# Minibinder substitutions against a Bradyrhizobium SET domain-containing protein

Target sequence: MLIVDTILKPDQFGGIGLFSPTHLPKDALVWIHNPIVDIAVTPEQYKALAPTFQALLDKHAYPRDHKANDGVVEYNADNARFMNHSSCPNTYQGDHCRIYTARDIKPGEELTCDYLSFDPSCDLSWNKEESPNVCAATV

Starting binder, 92 residues: MSKEEVIEEILKNLEKKVNAMLYEFENEEGLSKEEIAEIVIERLKKEGLIKESSVSYVDDPYYGVIYIILELITPNGEKFTHVIESPNKKNQ

The two are predicted to dock like this:
């Protein structure tokens, strides 16, 4: 669940991105897990859903706990599902999947995260032609 | 200072004051985190540092945490969000 104000805008790749309308300081908490907003869907529940909603889950959901290998996916019912991947993100994940700003965020900046931090098997093959991690000092 | 820099300074000072009050009252026996949050809000209003507030709660049994989310609005309309972790069954 997002706990700060955000806005949706077109991103540079023809999709939707998640942007901060205000300044956020470094280490600000921007997202917390909330079971009533971040919906867990079992494989059995998935099969019972309308095909239109299955398509949304296929696009936006991620493994709730990839190590459990239980097929449970998590779907954000708020605008958090529009946070884009970056190999040089301006957020980081802490304990209990909390998401914090990695630096000061200026008004109008896009919020990005590393999808591999919570979904190591995420298919980022659409990013293959991008430069490698431009944050070379972070490794 | 630009307008953005003044707003940032106001919000940083508000954050420091909230954290200091939370630390002060957390050492007092017999107060719940909810009661402490109410006292902090009342004092901030009395000092004219905020004009509006809201409190929301998240109970996350999956991670065993409870959040108290304070949304504070300054007299100039700037929004400030502060999150308190409350003790849960695993941490009590």

The starting binder uses three strands and a loop to cover the target's Leu29, Ile32 and His33 and the nearby His96 to Arg98. At the edge, its first helix touches target His23.

Nothing here is measured in a lab: the structures are computed, and each effect is judged by how a prediction model scores the interface. Every step alters the parent, the best binder so far, which is replaced only where stated.

## Step 1: E8A

E8A scores above the starting design and becomes the parent. Position 8, in the first helix, lies against target His23 as either glutamate or alanine. The contacts do not explain the gain, though a small, helix-favoring side chain may fit this edge more easily.

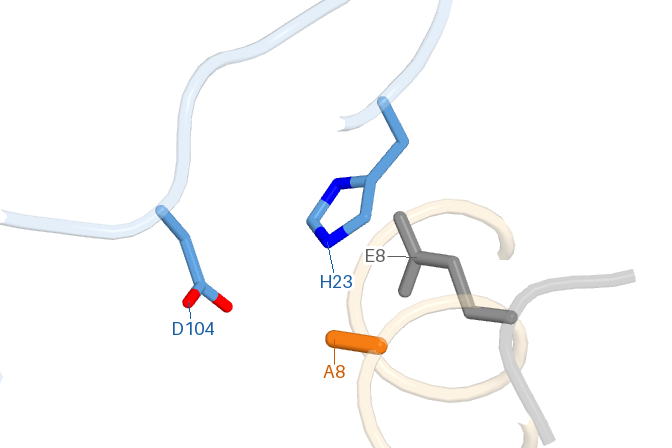
E8A near target His23 and Asp104, with the old side chain gray, the new one orange and target residues blue. Here and below, any dashes link polar atoms that lie close in one sampled model; the discussion ignores those that don't recur across predictions.

## Step 2: A8K+Y67R

A8K+Y67R ranks far lower than the parent. Lys8 loses hold of target His23. In the third strand, Tyr67 packs on target Ile32 and Arg98 and hydrogen-bonds to the latter. Its arginine replacement keeps Ile32 and bonds to the target backbone at His33 and His96, but puts positive charge beside Arg98. Repulsion may contribute, although neither substitution is tested alone.

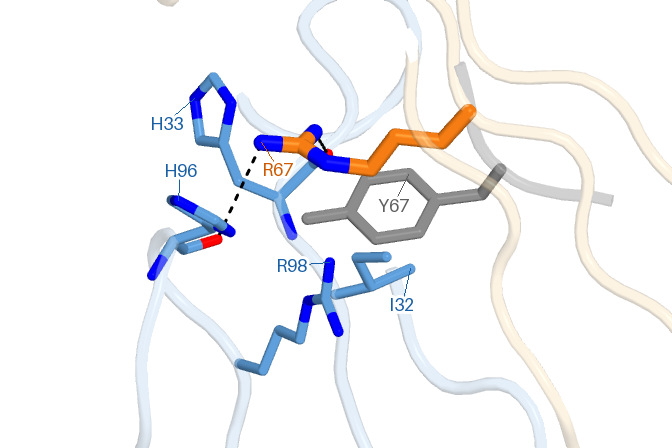
Y67R with target Ile32, His33, His96 and Arg98.

## Step 3: Y63V+K79F

Y63V+K79F is much less likely to bind, by the model, which cannot place it reliably. In the parent, loop residue Tyr63 rests on target His33 and His96, while Lys79 in the fourth strand pairs with target Asp5. Valine has less reach and phenylalanine has no charge, so either could be responsible.

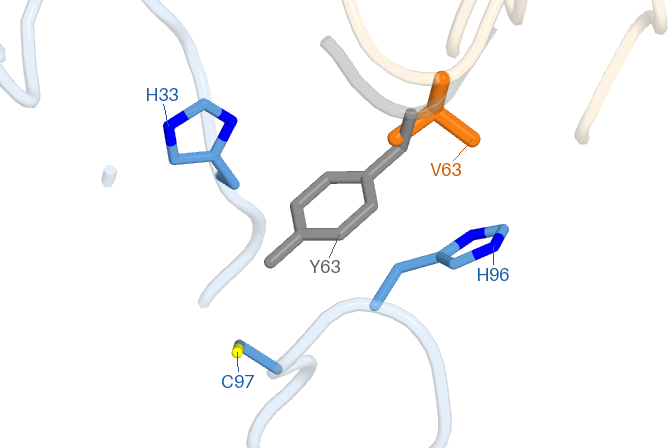
Y63V, overlaid on the parent's pose, with target His33, His96 and Cys97.

## Step 4: E4Y+A8I

E4Y+A8I scores far below the parent. The binder's Glu4 only grazes target Pro107, and Ala8 sits against target His23. Bulkier side chains might crowd this edge, but the variant has no dependable pose in which to check that.

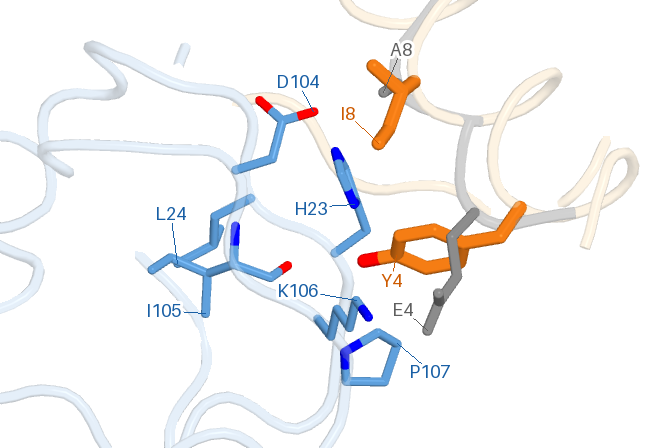
E4Y+A8I, overlaid on the parent's pose, near target His23, Leu24 and Asp104 to Pro107.

## Step 5: V18Y+A20G

V18Y+A20G is superior by the score and is carried forward. Neither loop position has a steady target contact beforehand. Now Tyr18 lies on target Pro25, and Gly20 forms a backbone-to-backbone hydrogen bond with target Leu29.

The binder's Asn19, Met21 and Leu22 also settle onto target Leu24, Ala28 and Leu29, respectively, while Ala8 leaves target His23. Glycine's flexibility and lack of a side chain may let this whole stretch approach, though the two substitutions are not separated here.

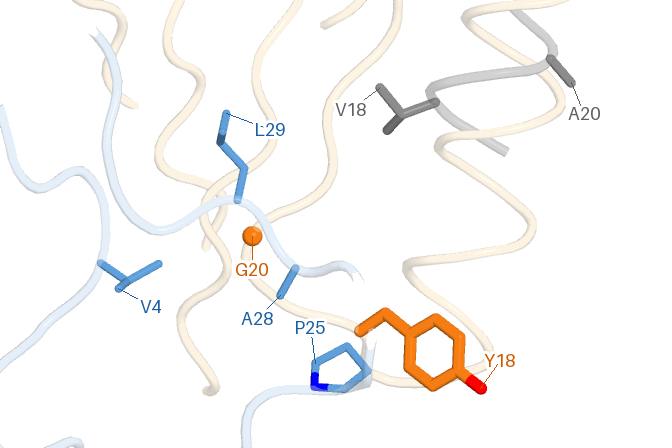
V18Y+A20G with target Val4, Pro25, Ala28 and Leu29, the old binder overlaid on the new pose.

## Step 6: T81E

T81E is predicted to weaken binding greatly, and no reliable pose emerges. Thr81, in the fourth strand, packs on target Ile3 and hydrogen-bonds to its backbone. Threonine offers a hydroxyl and a methyl at short range, and a longer, charged glutamate probably cannot fill both roles.

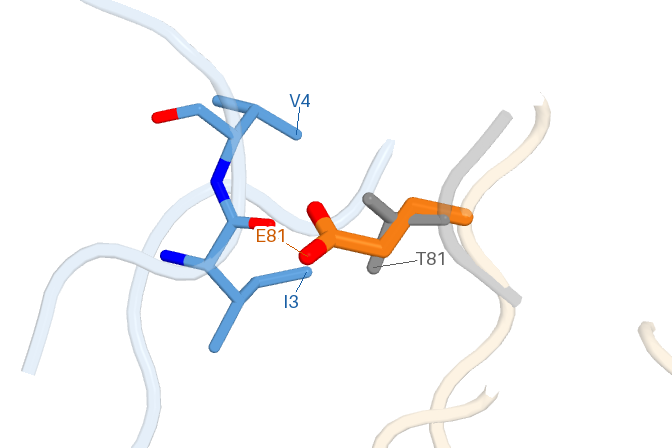
T81E, overlaid on the parent's pose, with target Ile3 and Val4.

## Step 7: E24R+V58L

E24R+V58L ranks lower than the parent. In the first strand, Glu24 forms a salt bridge with target Arg98; Arg24 pairs with target Asp95 instead, but remains near Arg98's like charge. Leu58, in the second strand, covers target Ile32 and Asn34 just as valine does. Binder Asn19 and Glu85 lose contacts too, so the cost is hard to assign.

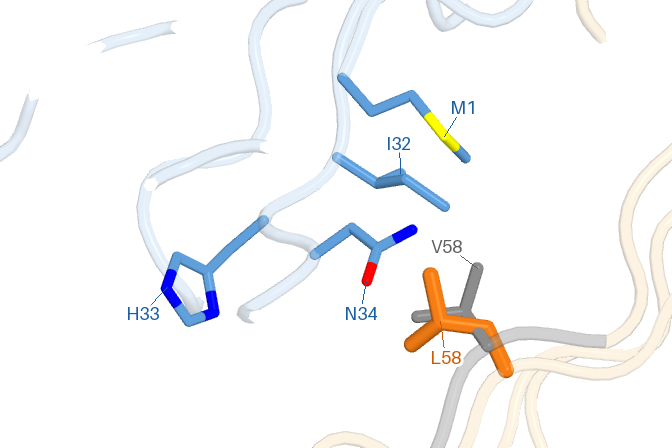
V58L with target Met1, Ile32, His33 and Asn34.

## Step 8: L22Y+V65L

With L22Y+V65L, the design is far inferior by the score. Tyr22 keeps leucine's packing on target Leu29, Arg98 and Tyr100 and adds a hydrogen bond to Arg98. Leu65 presses on target His96, which valine only brushes, while binder Glu85 loses its hydrogen bond to that histidine. The added bulk may disturb the fit, but the contacts hardly explain so large a drop.

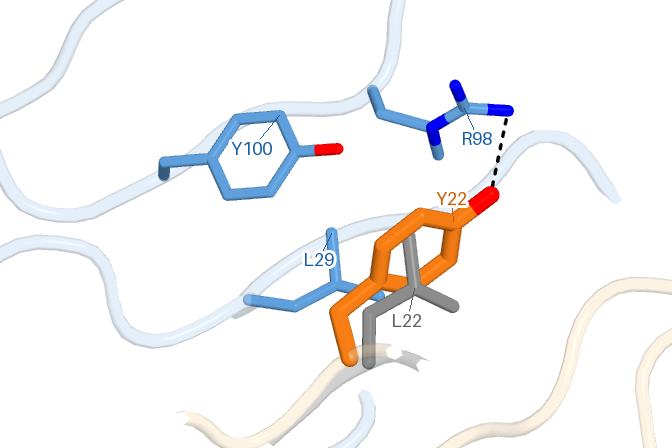
L22Y with target Leu29, Arg98 and Tyr100.

## Step 9: N19S+E24R

N19S+E24R scores about level with the parent, which stays. The shorter Ser19 only skims target Leu24, where asparagine packs, and Arg24 trades the salt bridge with target Arg98 for a like-charge approach. Unless serine compensates, that salt bridge appears dispensable.

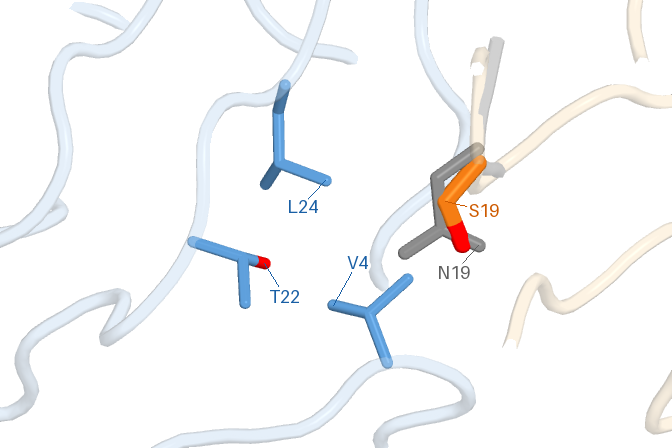
N19S with target Val4, Thr22 and Leu24.

## Step 10: Y63K+Y67L

By the model, Y63K+Y67L is far less likely to bind, and its placement is uncertain. It removes the ring lying on target His33 and His96, along with the tyrosine that covers target Ile32 and bonds to Arg98. Lysine offers no flat face and leucine no hydroxyl; either loss could matter.

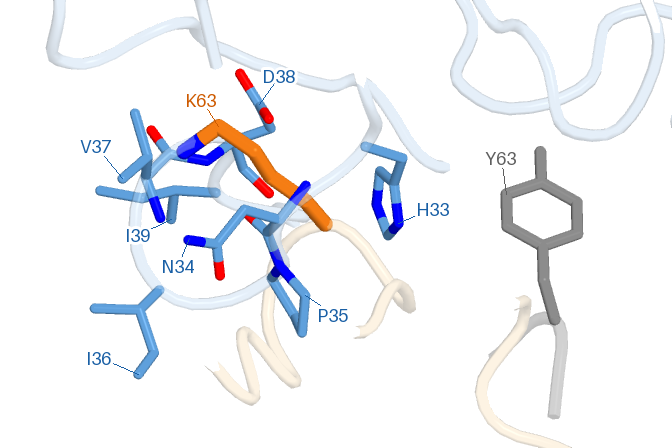
Y63K, overlaid on the parent's pose, with target His33 to Ile39.

## Step 11: Y63F

Y63F scores below the parent. Phenylalanine still lies on target His33 and His96 and also touches Cys97. Only the hydroxyl is gone, which suggests some value in a polar tip here, although Tyr63 shows no hydrogen bond that would explain it.

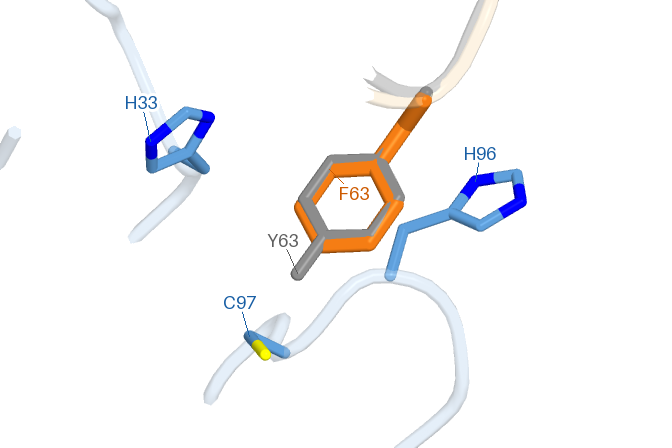
Y63F with target His33, His96 and Cys97.

## Step 12: Y63F+E85K

Y63F+E85K ranks about even with the parent and is not adopted. Phe63 makes the same contacts as in step 11. In the fourth strand, Lys85 gives up glutamate's hydrogen bond to target His96 and salt bridge with Arg98, bringing like charges together. The contacts do not explain why this fares better than Y63F alone, but neither Glu85 nor the Tyr63 hydroxyl looks indispensable.

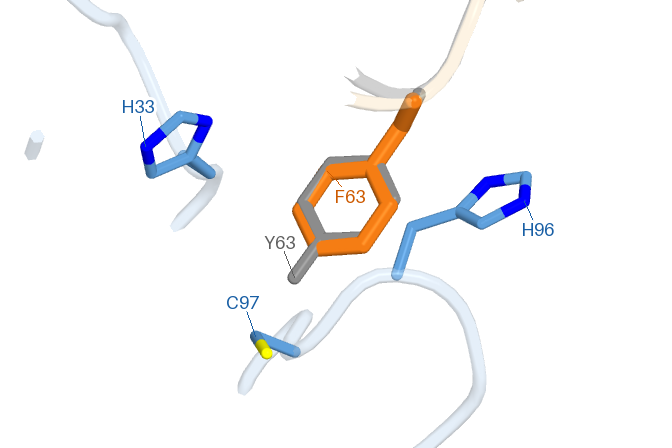
Y63F in the double variant, with target His33, His96 and Cys97.

## Step 13: Y18R

Y18R leaves predicted binding essentially unchanged, so Tyr18 stays. Arginine abandons target Pro25, and the binder's Asn19 and Met21 lose their packing, as does Lys79 its salt bridge with target Asp5. Binder Ile69 gains target Ile32. This tolerance hints that Gly20 matters more than the tyrosine in step 5.

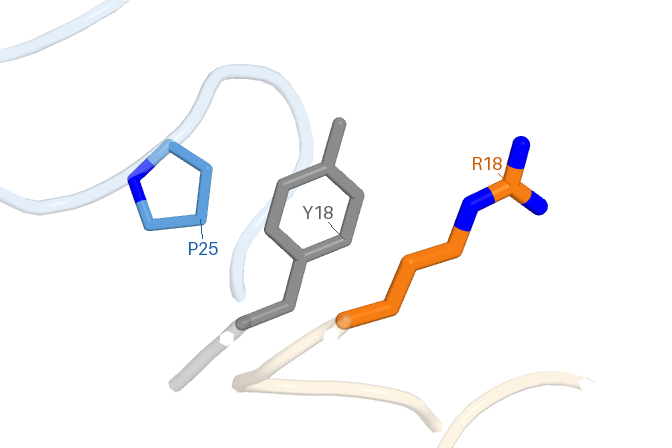
Y18R beside target Pro25.

## Step 14: E24R+Y62F

E24R+Y62F is predicted to weaken binding sharply. The binder shifts, and Arg24 finds no steady partner in place of target Arg98. Binder Tyr62 spans target His33 and Arg64, whereas Phe62 keeps only Arg64. Since E24R is tolerated in step 9, suspicion falls on the missing hydroxyl or on the combination.

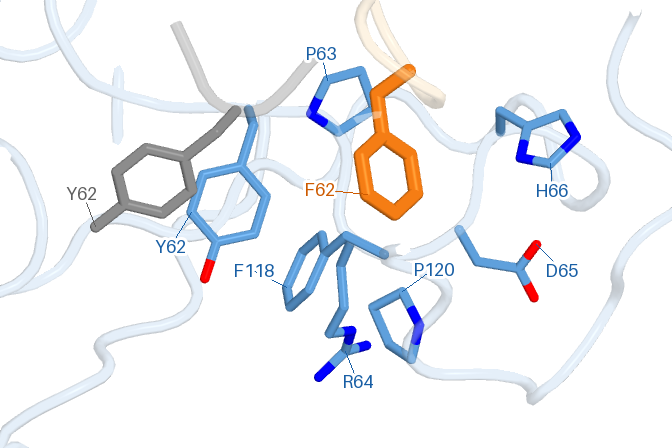
Y62F with target Tyr62 to His66, Phe118 and Pro120, the old binder overlaid on the new pose.

## Step 15: Y62D+E85R

Y62D+E85R ranks far below the parent. The short Asp62 loses target His33 and scarcely reaches Arg64, despite their opposite charges. Arg85 places positive charge by target Arg98, the pose moves, and binder Asp60 also loses target His33. Because a positive residue at 85 is tolerated in step 12, the lost ring is the likelier cause.

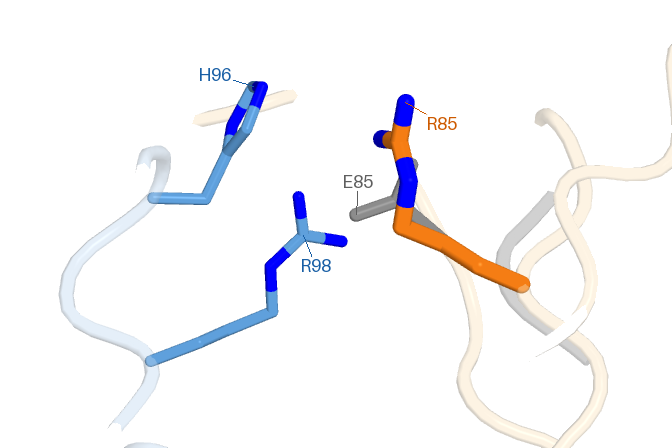
E85R with target His96 and Arg98.

## Step 16: D60R+V83L

D60R+V83L scores far below the parent and yields no trustworthy pose. Asp60, in the second strand, hydrogen-bonds to target His33 and packs against it and Pro35; Val83, in the fourth, rests on target Leu29. Arginine cannot accept that bond as aspartate can, and leucine adds bulk, but their effects are not separable.

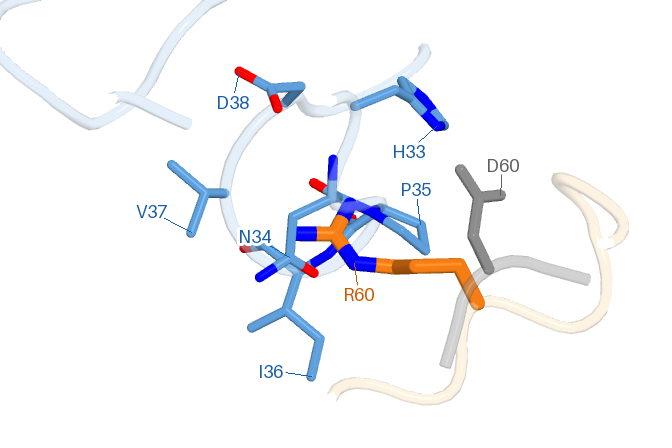
D60R, overlaid on the parent's pose, with target His33 to Asp38.

## Step 17: E71D+E85Q

E71D+E85Q is inferior by the score. Shortening Glu71 in the third strand removes a faint touch on target Ile3. Gln85 keeps a hydrogen bond to target Arg98 but loses the salt bridge and the bond to His96. Given step 12, those losses alone are an unconvincing explanation; binder Asn19 and Lys79 also lose contacts.

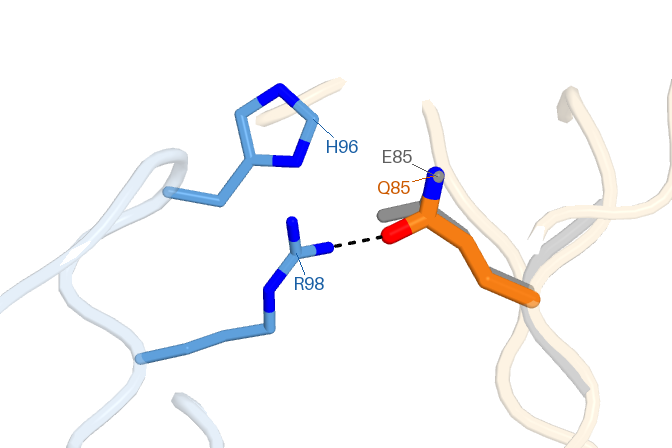
E85Q with target His96 and Arg98.

## What the target wants from a binder

The best design is E8A+V18Y+A20G, which ranks far higher than the start and has a confidently predicted interface.

Final sequence: MSKEEVIAEILKNLEKKYNGMLYEFENEEGLSKEEIAEIVIERLKKEGLIKESSVSYVDDPYYGVIYIILELITPNGEKFTHVIESPNKKNQ

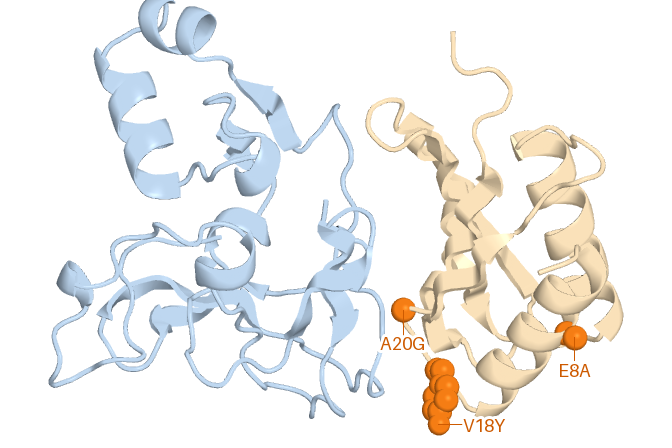
The final complex, target pale blue and binder pale orange, with side chains that differ from the start as orange spheres.

The predictions favor a small residue at binder position 8 and a loop that lies close to the target, with Gly20 bonding to the backbone of target Leu29. Thr81 has the clearest individual support, suiting both the backbone and side chain of target Ile3.

Around target Ile32, His33 and His96, they favor binder tyrosines at 62, 63 and 67 and a short hydrogen-bond acceptor at 60. Moderate hydrophobic side chains, Leu22, Val58 and Val83, cover target Leu29 and Ile32. Most of this evidence comes from paired substitutions.

Binder positions 18 and 19 appear more permissive, and the salt bridges from Glu24 and Glu85 to target Arg98 can each be lost in some backgrounds. The predictions argue against glutamate at 81, removing the interface's aromatic rings, and enlarging side chains that already fit, even when that adds contacts.